# Reading substitutions in a nanobody against FliT

The target was FliT, a flagellar protein from Thalassomonas, although the sequence used may represent only one domain. The site lay on its helices, where charged and polar side chains mingle with hydrophobic ones. The binder was a 112-residue nanobody.

Target sequence: MTTEPMQMSAPDLKQELLALIALSEEMLAIAQEEEIDVNLLAEKEQQRSAGVQHFFQAYDKSAYQTEKQLLSTLQQLDRQILTRCNEYKQTVADQLIGFKKNQKAVNAYKGK

Starting nanobody: EVQLVESGGGLVQAGGSLRLSCVASGIPIDLNLMAWYRQPPGNERDWVATIFDRNTASADSVKGRFTVSRDNAKNTLYLQMNSLEPEDTATYYCWDFDEDIWGQGTLVTVSS

Predicted starting complex, target first:
Amino acid sequence: MTTEPMQMSAPDLKQELLALIALSEEMLAIAQEEEIDVNLLAEKEQQRSAGVQHFFQAYDKSAYQTEKQLLSTLQQLDRQILTRCNEYKQTVADQLIGFKKNQKAVNAYKGK
Amino acid sequence: EVQLVESGGGLVQAGGSLRLSCVASGIPIDLNLMAWYRQPPGNERDWVATIFDRNTASADSVKGRFTVSRDNAKNTLYLQMNSLEPEDTATYYCWDFDEDIWGQGTLVTVSS
């Protein structure tokens, strides 16, 4: 009663995890586009982060062990999102390096 | 074989700080759901803080004072404990969700 997640039934726990998985699948789809909408992804990340924090505040280890596979799925989706975001950041960094080289060449041409 | 080994505990005066370490072997801990628990003398094991990917959650009693983090290169989970109080005296354990294993614990004693 006092500390037990039974104030939220097992179906509520499962529904909470399924909602986080659905949100994470949305985020992965956004992250897999050729040009990532970083503002939309950031908005979704805020929603997901709030949901994750609520989940771990509401349930203890014994409760979420009953849905171990859904939690494992959530972990794998998070890994995929992070991997894609890191790949995208490298692409943008490479483009910026190319811009700096072009700017340096323009400055040299102007009489340096 | 998978093991978790906590260290960094000791005697500290109230108001002080400690950083606990949990070194994992036999599994990579990157993005894993991991947590810190504590067992005060003569009491049950209580949840302290959880890390899941880039997200963390903490018990209300330690919020703002304790921070969980990890270093993937060292395969180590950390608990930074600030503004320690005598009520924080406990054996601290780390826990891994995937393997459902505990470390041996590290004792923290906070004197007034």

Residues are numbered sequentially along each chain, not by an antibody scheme. However plausible they seem, all structures and binding effects here were computed, not measured. Each design was made from, and compared with, the best so far, called the incumbent. Substitutions were always in the binder.

## Asp53→Lys

Asp53→Lys, in CDR2, underperformed in silico. The aspartate had rested against the target's Asp78, an awkward pairing of like charges. Lysine still touched Asp78 and reached Leu82, but formed no salt bridge and came close to the target's Arg48. It probably just exchanged one repulsion for another.

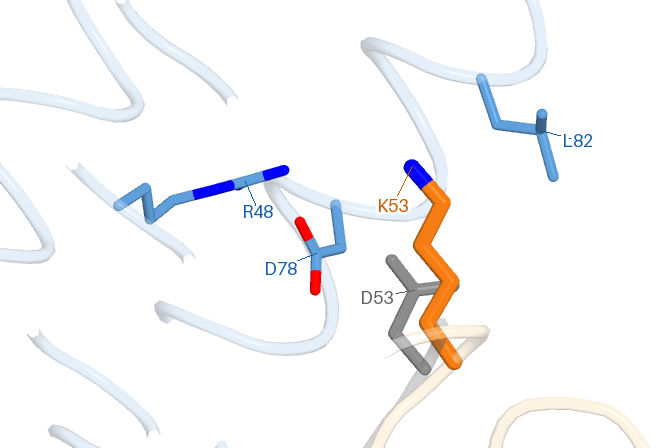
Asp53→Lys beside Arg48, Asp78 and Leu82, with the old side chain gray, the new one orange and target residues blue. Here and below, any dashes link polar atoms that lie close in one sampled model; the text follows the consensus of the predictions, so the two can differ.

## Ser58→Glu and Asp100→Trp

With Ser58→Glu in CDR2 and Asp100→Trp in CDR3, the modelled interface deteriorated sharply. Ser58 had hydrogen-bonded through its backbone to the target's Gln57, and Asp100 had formed a salt bridge with Lys61. Tryptophan cannot replace that charge, a plausible cost, but the complex was too uncertain to apportion blame.

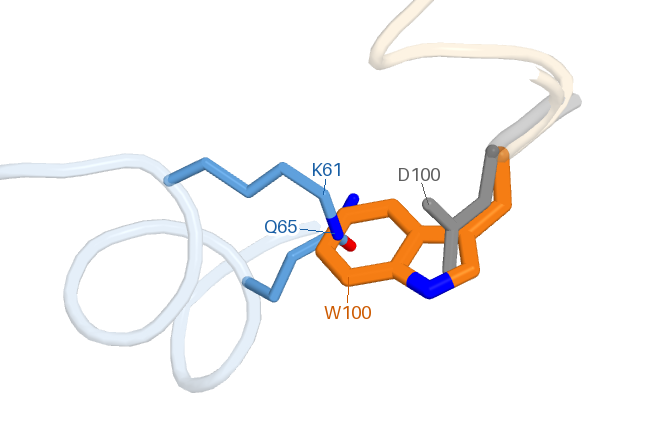
Asp100→Trp laid onto the incumbent's pose, near the target's Lys61 and Gln65.

## Asp30→Lys and Phe52→His

Combining Asp30→Lys in CDR1 with Phe52→His in CDR2 underperformed badly in silico, leaving no reliable pose. Phe52 had nestled among the target's Val52, Phe56, Leu74 and Gln75, a largely hydrophobic patch that would presumably suit histidine less well. Asp30 had made a backbone hydrogen bond to Arg79, so lysine may also have brought two positive charges together.

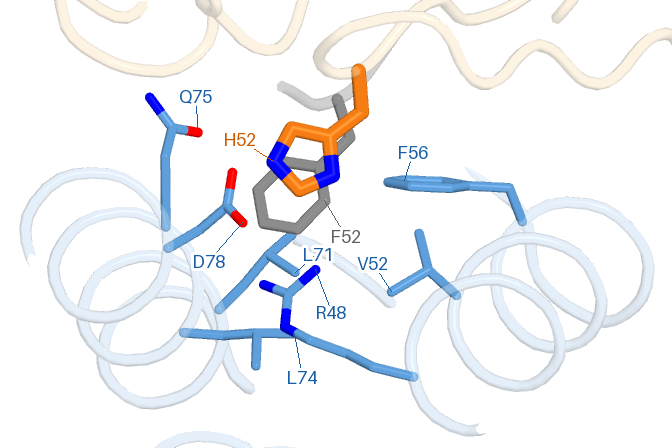
Phe52→His among the target's Arg48, Val52, Phe56, Leu71, Leu74, Gln75 and Asp78.

## Ala57→Ser and Trp95→Leu

The modelled interface deteriorated with Ala57→Ser in CDR2 and Trp95→Leu in CDR3. Ala57 had touched the target's Phe56, while Trp95 lay against Lys61 and Tyr64. The variant could not be placed with confidence. Either a hydroxyl beside the phenyl ring or the loss of the broad indole surface could have been responsible.

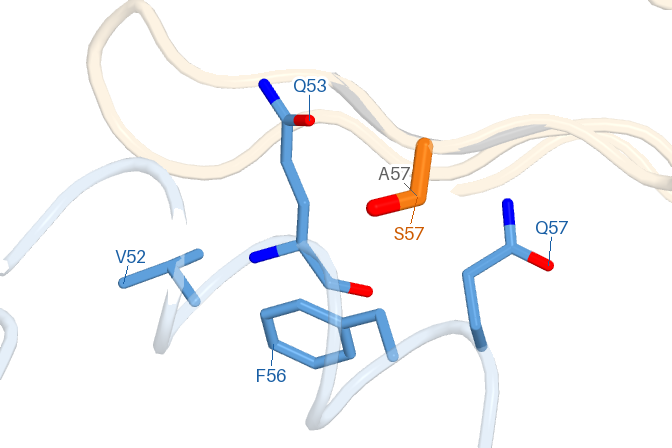
Ala57→Ser superimposed on the incumbent's pose, with the target's Val52, Gln53, Phe56 and Gln57.

## Leu33→Thr and Arg54→Asn

Leu33→Thr in CDR1, paired with Arg54→Asn in CDR2, underperformed in silico and gave no dependable binding geometry. Leu33 had contacted the target's Phe56 and Leu71. Arg54 had made salt bridges to Glu45 and Asp78, despite lying near Arg48. The shorter, neutral replacements may have surrendered both hydrophobic contact and charge pairing.

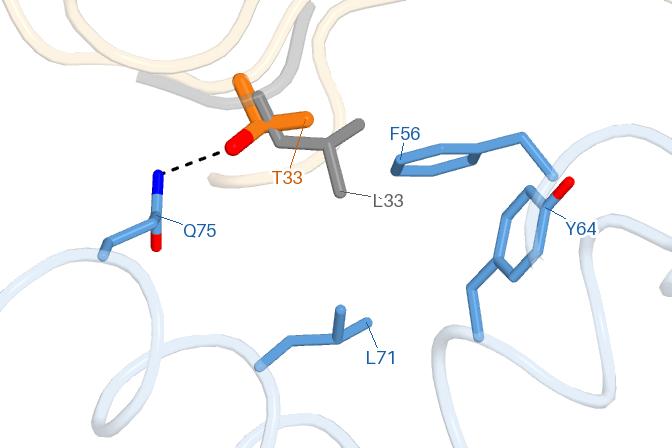
Leu33→Thr with the target's Phe56, Tyr64, Leu71 and Gln75.

## Thr50→Met

On its own, Thr50→Met in CDR2 made the modelled interface deteriorate. Methionine lay against the target's Phe56 just as threonine had, and found no new partner. The contacts did not explain the loss, though a longer side chain may have been hard to accommodate.

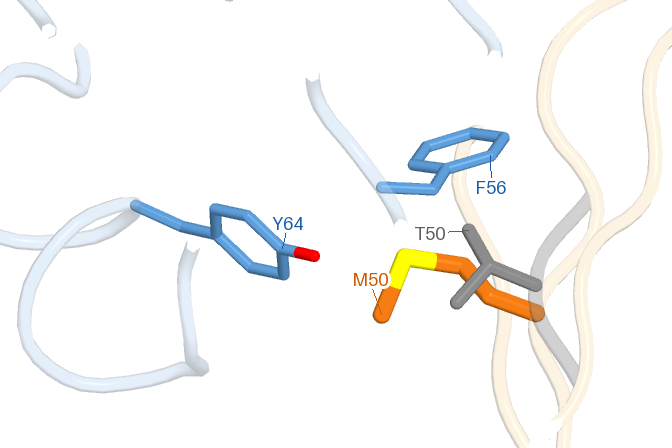
Thr50→Met next to the target's Phe56 and Tyr64.

## Phe52→Tyr and Thr56→Gln

The CDR2 pair Phe52→Tyr and Thr56→Gln underperformed in silico. Tyrosine kept the ring's contacts with the target's Val52, Phe56, Leu74 and Gln75, and added hydrogen bonds to Asp78 and the backbone of Leu74 and Gln75. Binder position 56 only grazed Gln53 before and after. Those bonds may not have repaid the cost of stripping water from a hydroxyl, but the glutamine's effect could not be separated.

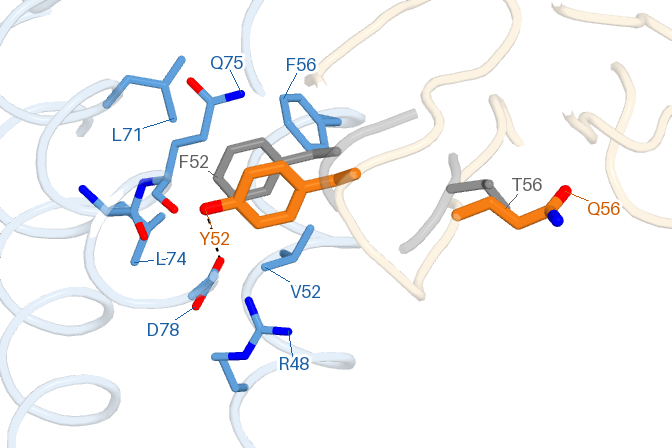
Phe52→Tyr and Thr56→Gln, with target residues including Val52, Phe56, Leu74, Gln75 and Asp78.

## Asp30→Tyr and Thr50→Trp

Asp30→Tyr together with Thr50→Trp caused a large deterioration in the modelled interface. Neither the backbone bond from position 30 to the target's Arg79 nor the contact of position 50 with Phe56 could be followed, because the pose became uncertain. Crowding by tryptophan would fit the methionine result, although the tyrosine may have contributed.

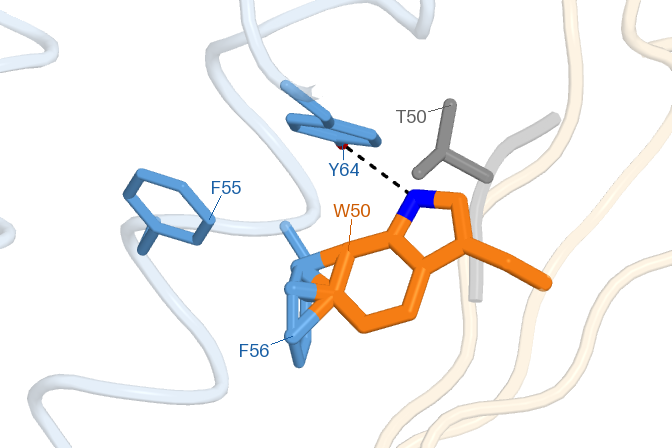
Thr50→Trp beside the target's Phe55, Phe56 and Tyr64.

## Thr50→Met and Asp100→Trp

The design carrying Thr50→Met and Asp100→Trp underperformed by a wide margin in silico. Methionine alone had cost less and still sat on the target's Phe56, whereas this pair had no trustworthy pose. The additional damage therefore pointed to Asp100→Trp, perhaps through loss of the salt bridge to Lys61, added bulk, or both.

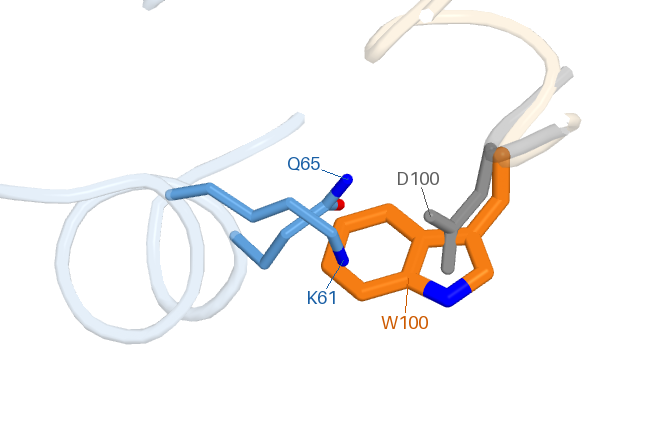
Asp100→Trp overlaid on the incumbent's pose, alongside the target's Lys61 and Gln65.

## Leu31→Tyr and Asp100→Arg

After Leu31→Tyr in CDR1 and Asp100→Arg, the modelled interface deteriorated severely. Leu31 had leaned on the target's Arg79 and Leu82, but where tyrosine would sit was unresolved. Arginine put a positive charge where aspartate had paired with Lys61. That reversal was the likelier culprit, so the design said little about aromatic rings at position 31.

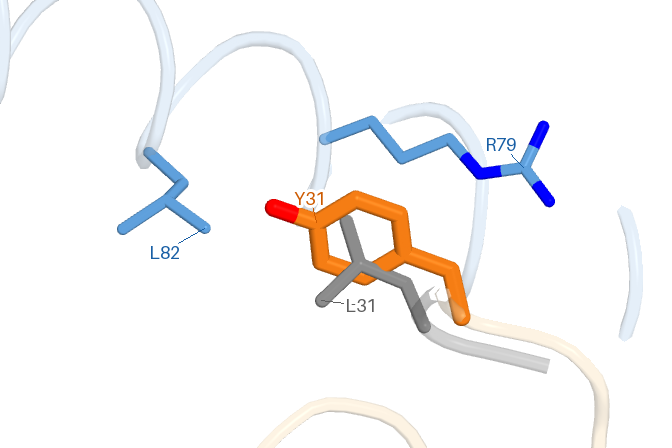
Leu31→Tyr with the target's Arg79 and Leu82.

## Ser58→Gly

Ser58→Gly left the modelled interface about as good as before, and the incumbent stayed. The hydrogen bond to the target's Gln57 survived, as a backbone bond can without a side chain. Elsewhere, the binder's Asp98 and the backbone of Leu33 gained hydrogen bonds to Gln75, with no net benefit. The serine hydroxyl appeared dispensable.

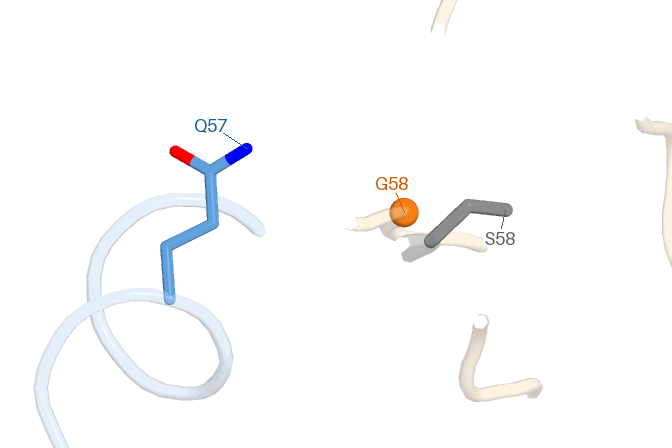
Ser58→Gly near the target's Gln57.

## Thr50→Phe

Thr50→Phe underperformed in silico. The new ring still met the target's Phe56, but other contacts shifted. The binder's Leu33 lost Leu71, and its Phe97 left Tyr64 and Gln65 while picking up Ser72. Extra bulk at position 50 seemed to disturb the surrounding fit, consistent with the methionine and tryptophan designs.

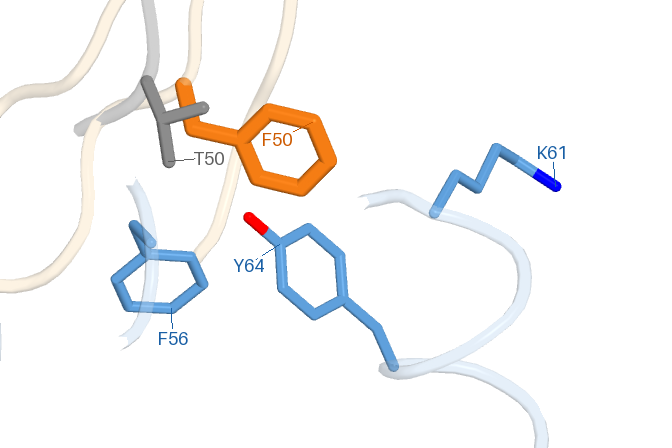
Thr50→Phe with the target's Phe56, Lys61 and Tyr64.

## Asp30→Trp and Phe97→Asn

A steep deterioration of the modelled interface followed Asp30→Trp and the CDR3 substitution Phe97→Asn, and no convincing pose emerged. Phe97 had spanned the target's Tyr64, Gln65, Lys68 and Leu71, a surface that a small amide could hardly cover. That loss was a reasonable suspect, but so was bulk where Asp30 had bonded to Arg79.

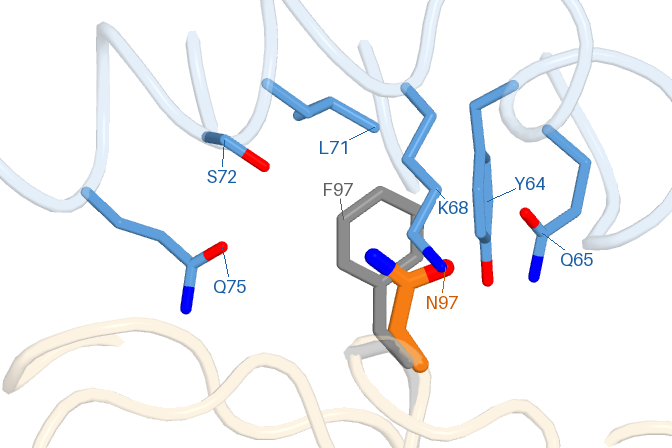
Phe97→Asn placed on the incumbent's pose, among the target's Tyr64, Gln65, Lys68, Leu71, Ser72 and Gln75.

## Leu31→Trp and Leu33→Thr

In silico, Leu31→Trp with Leu33→Thr underperformed the incumbent. Trp31 retained the target's Arg79 and Leu82 and added a backbone hydrogen bond to Gln75. Thr33 also bonded to Gln75 but gave up Phe56 and Leu71. The binder's Asp98 gained a bond to Gln75 too, while Phe97 lost Gln65. The new polar contacts apparently did not offset the lost packing, although neither substitution was tested alone.

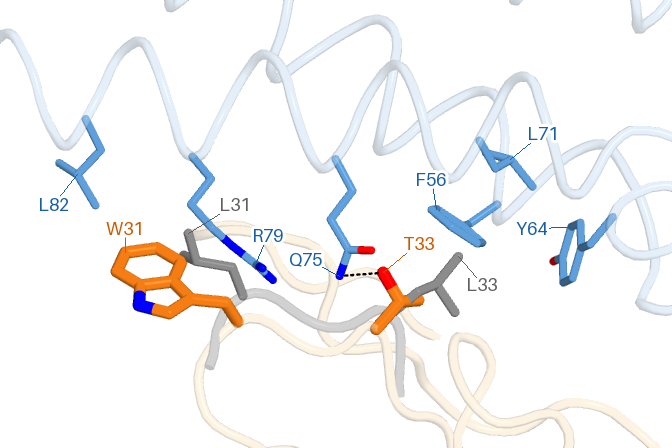
Leu31→Trp and Leu33→Thr with the target's Phe56, Tyr64, Leu71, Gln75, Arg79 and Leu82.

## Asp30→Gly

Asp30→Gly performed on a par with the incumbent in silico and was not kept. Position 30 lost its backbone bond to the target's Arg79 and had no lasting contact, while the backbone of Leu33 gained a bond to Gln75. Aspartate thus seemed inessential, and its removal alone was unlikely to explain the earlier losses with lysine, tyrosine or tryptophan there.

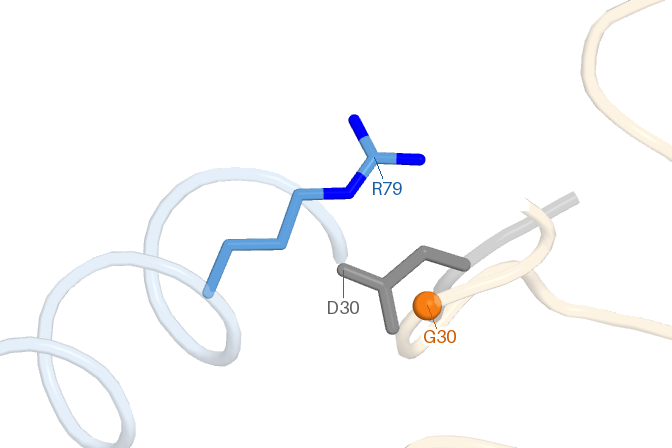
Asp30→Gly beside the target's Arg79.

## Leu31→Phe

With Leu31→Phe, the modelled interface improved, and this design became the incumbent. Phenylalanine kept leucine's partners, the target's Arg79 and Leu82, and the binder's Asp100 gained a hydrogen bond to Gln65. A flat ring may cover the arginine and leucine more fully. The earlier tyrosine and tryptophan designs did not contradict this, since each carried another potentially costly substitution.

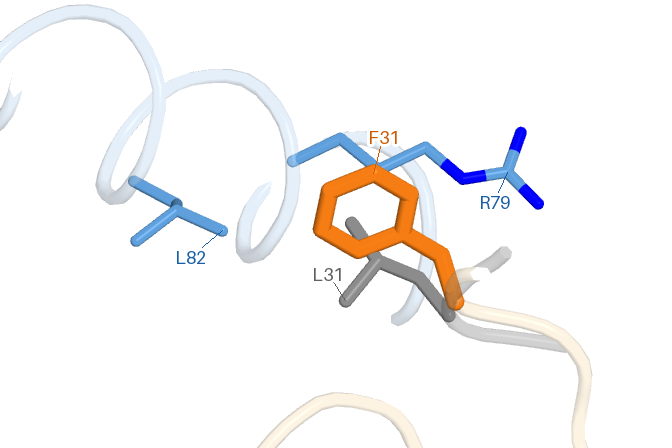
Leu31→Phe against the target's Arg79 and Leu82.

## Asn32→Gly and Ser58→Tyr

Asn32→Gly in CDR1 and Ser58→Tyr together outperformed the Phe31 incumbent in silico, and both were carried forward. Asn32 had brushed the target's Gln75 and Arg79, while glycine brushed only Gln75. Ser58 had by then made backbone bonds to Gln53 and Gln57, of which tyrosine kept the latter. The binder's Phe52 also lost Val52. These contacts did not account for the gain. Glycine may have eased the loop's conformation, but neither substitution could be credited alone.

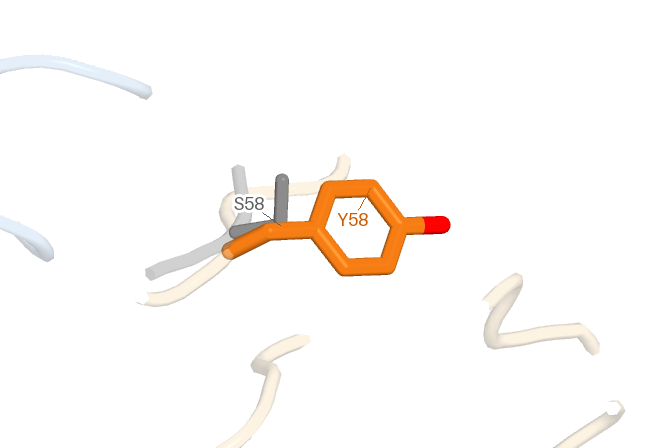
Ser58→Tyr, with no target residue near enough to be drawn.

## Phe97→Gln and Asp100→Tyr

The modelled interface deteriorated greatly with Phe97→Gln and Asp100→Tyr, so the incumbent stood. Gln97 merely skimmed the target's Tyr64, Gln65 and Lys68 and no longer reached Leu71. Tyr100 rested on Gln65, without aspartate's hydrogen bond to it or salt bridge to Lys61. Even the binder's Phe31 lost a backbone bond to Gln75, suggesting that weakening CDR3 unsettled the wider interface.

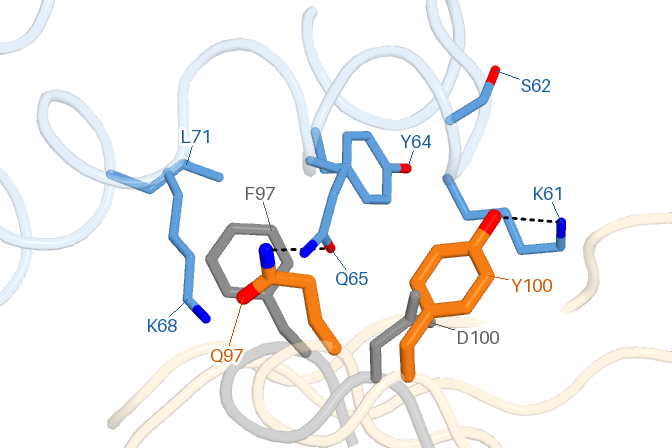
Phe97→Gln and Asp100→Tyr with the target's Lys61, Ser62, Tyr64, Gln65, Lys68 and Leu71.

## Pro28→Asp and Asp53→Gly

Pro28→Asp in CDR1 with Asp53→Gly outperformed the incumbent in silico and replaced it. Position 28 had no persistent target contact in either form. Asp53 had pressed against the target's Gln75 and like-charged Asp78, whereas glycine only just touched Asp78. The binder's Phe31 now also packed against both, and Asp30 gained a salt bridge to Arg79. Unlike lysine, glycine may have relieved the repulsion without creating another, though an indirect effect of Asp28 remained possible.

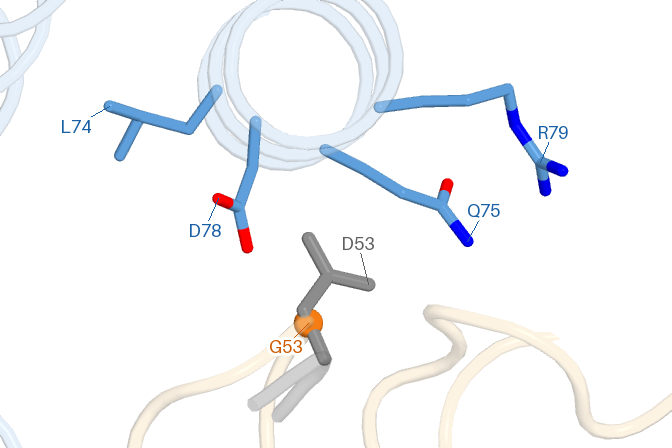
Asp53→Gly near the target's Leu74, Gln75, Asp78 and Arg79.

## The resulting nanobody

The best design carried Pro28→Asp, Leu31→Phe, Asn32→Gly, Asp53→Gly and Ser58→Tyr. It far outperformed the starting nanobody in silico, and its interface was predicted with confidence.

Final nanobody: EVQLVESGGGLVQAGGSLRLSCVASGIDIDFGLMAWYRQPPGNERDWVATIFGRNTAYADSVKGRFTVSRDNAKNTLYLQMNSLEPEDTATYYCWDFDEDIWGQGTLVTVSS

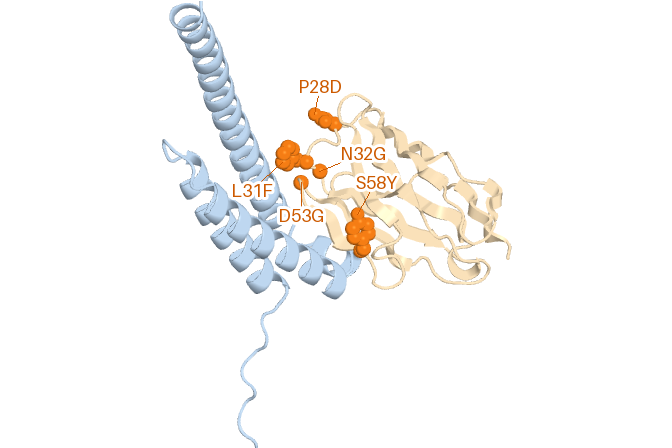
The whole final complex, with the target pale blue, the binder pale orange and side chains that differ from the start as orange spheres.

## What the predictions favor against FliT

The predictions favored hydrophobic cover around the target's Phe56 and Leu71, supplied by the binder's Leu33 and Phe52, with framework Trp47 and the compact Thr50 and Ala57 also meeting Phe56. In CDR3, they favored the aromatic Trp95 and Phe97 along the target's Tyr64 and Gln65, and an acidic residue at position 100 facing Lys61. Much of this rested on paired substitutions, so the individual contributions were inferred.

Toward the target's Asp78, Arg79 and Leu82, the clearest preference was phenylalanine at binder position 31, the only substitution to improve the modelled interface alone. Glycines at 32 and 53 accompanied further gains. Positions 30 and 58 tolerated glycine, and the contact from 58 depended on its backbone.

The predictions argued against enlarging Thr50, putting lysine at 53, removing the acid at 100, or making positions 33, 52 and 97 more polar. Extra hydrogen bonds were no assurance of progress. The favored designs kept the hydrophobic centre and the Lys61 salt bridge while refining the loops around them.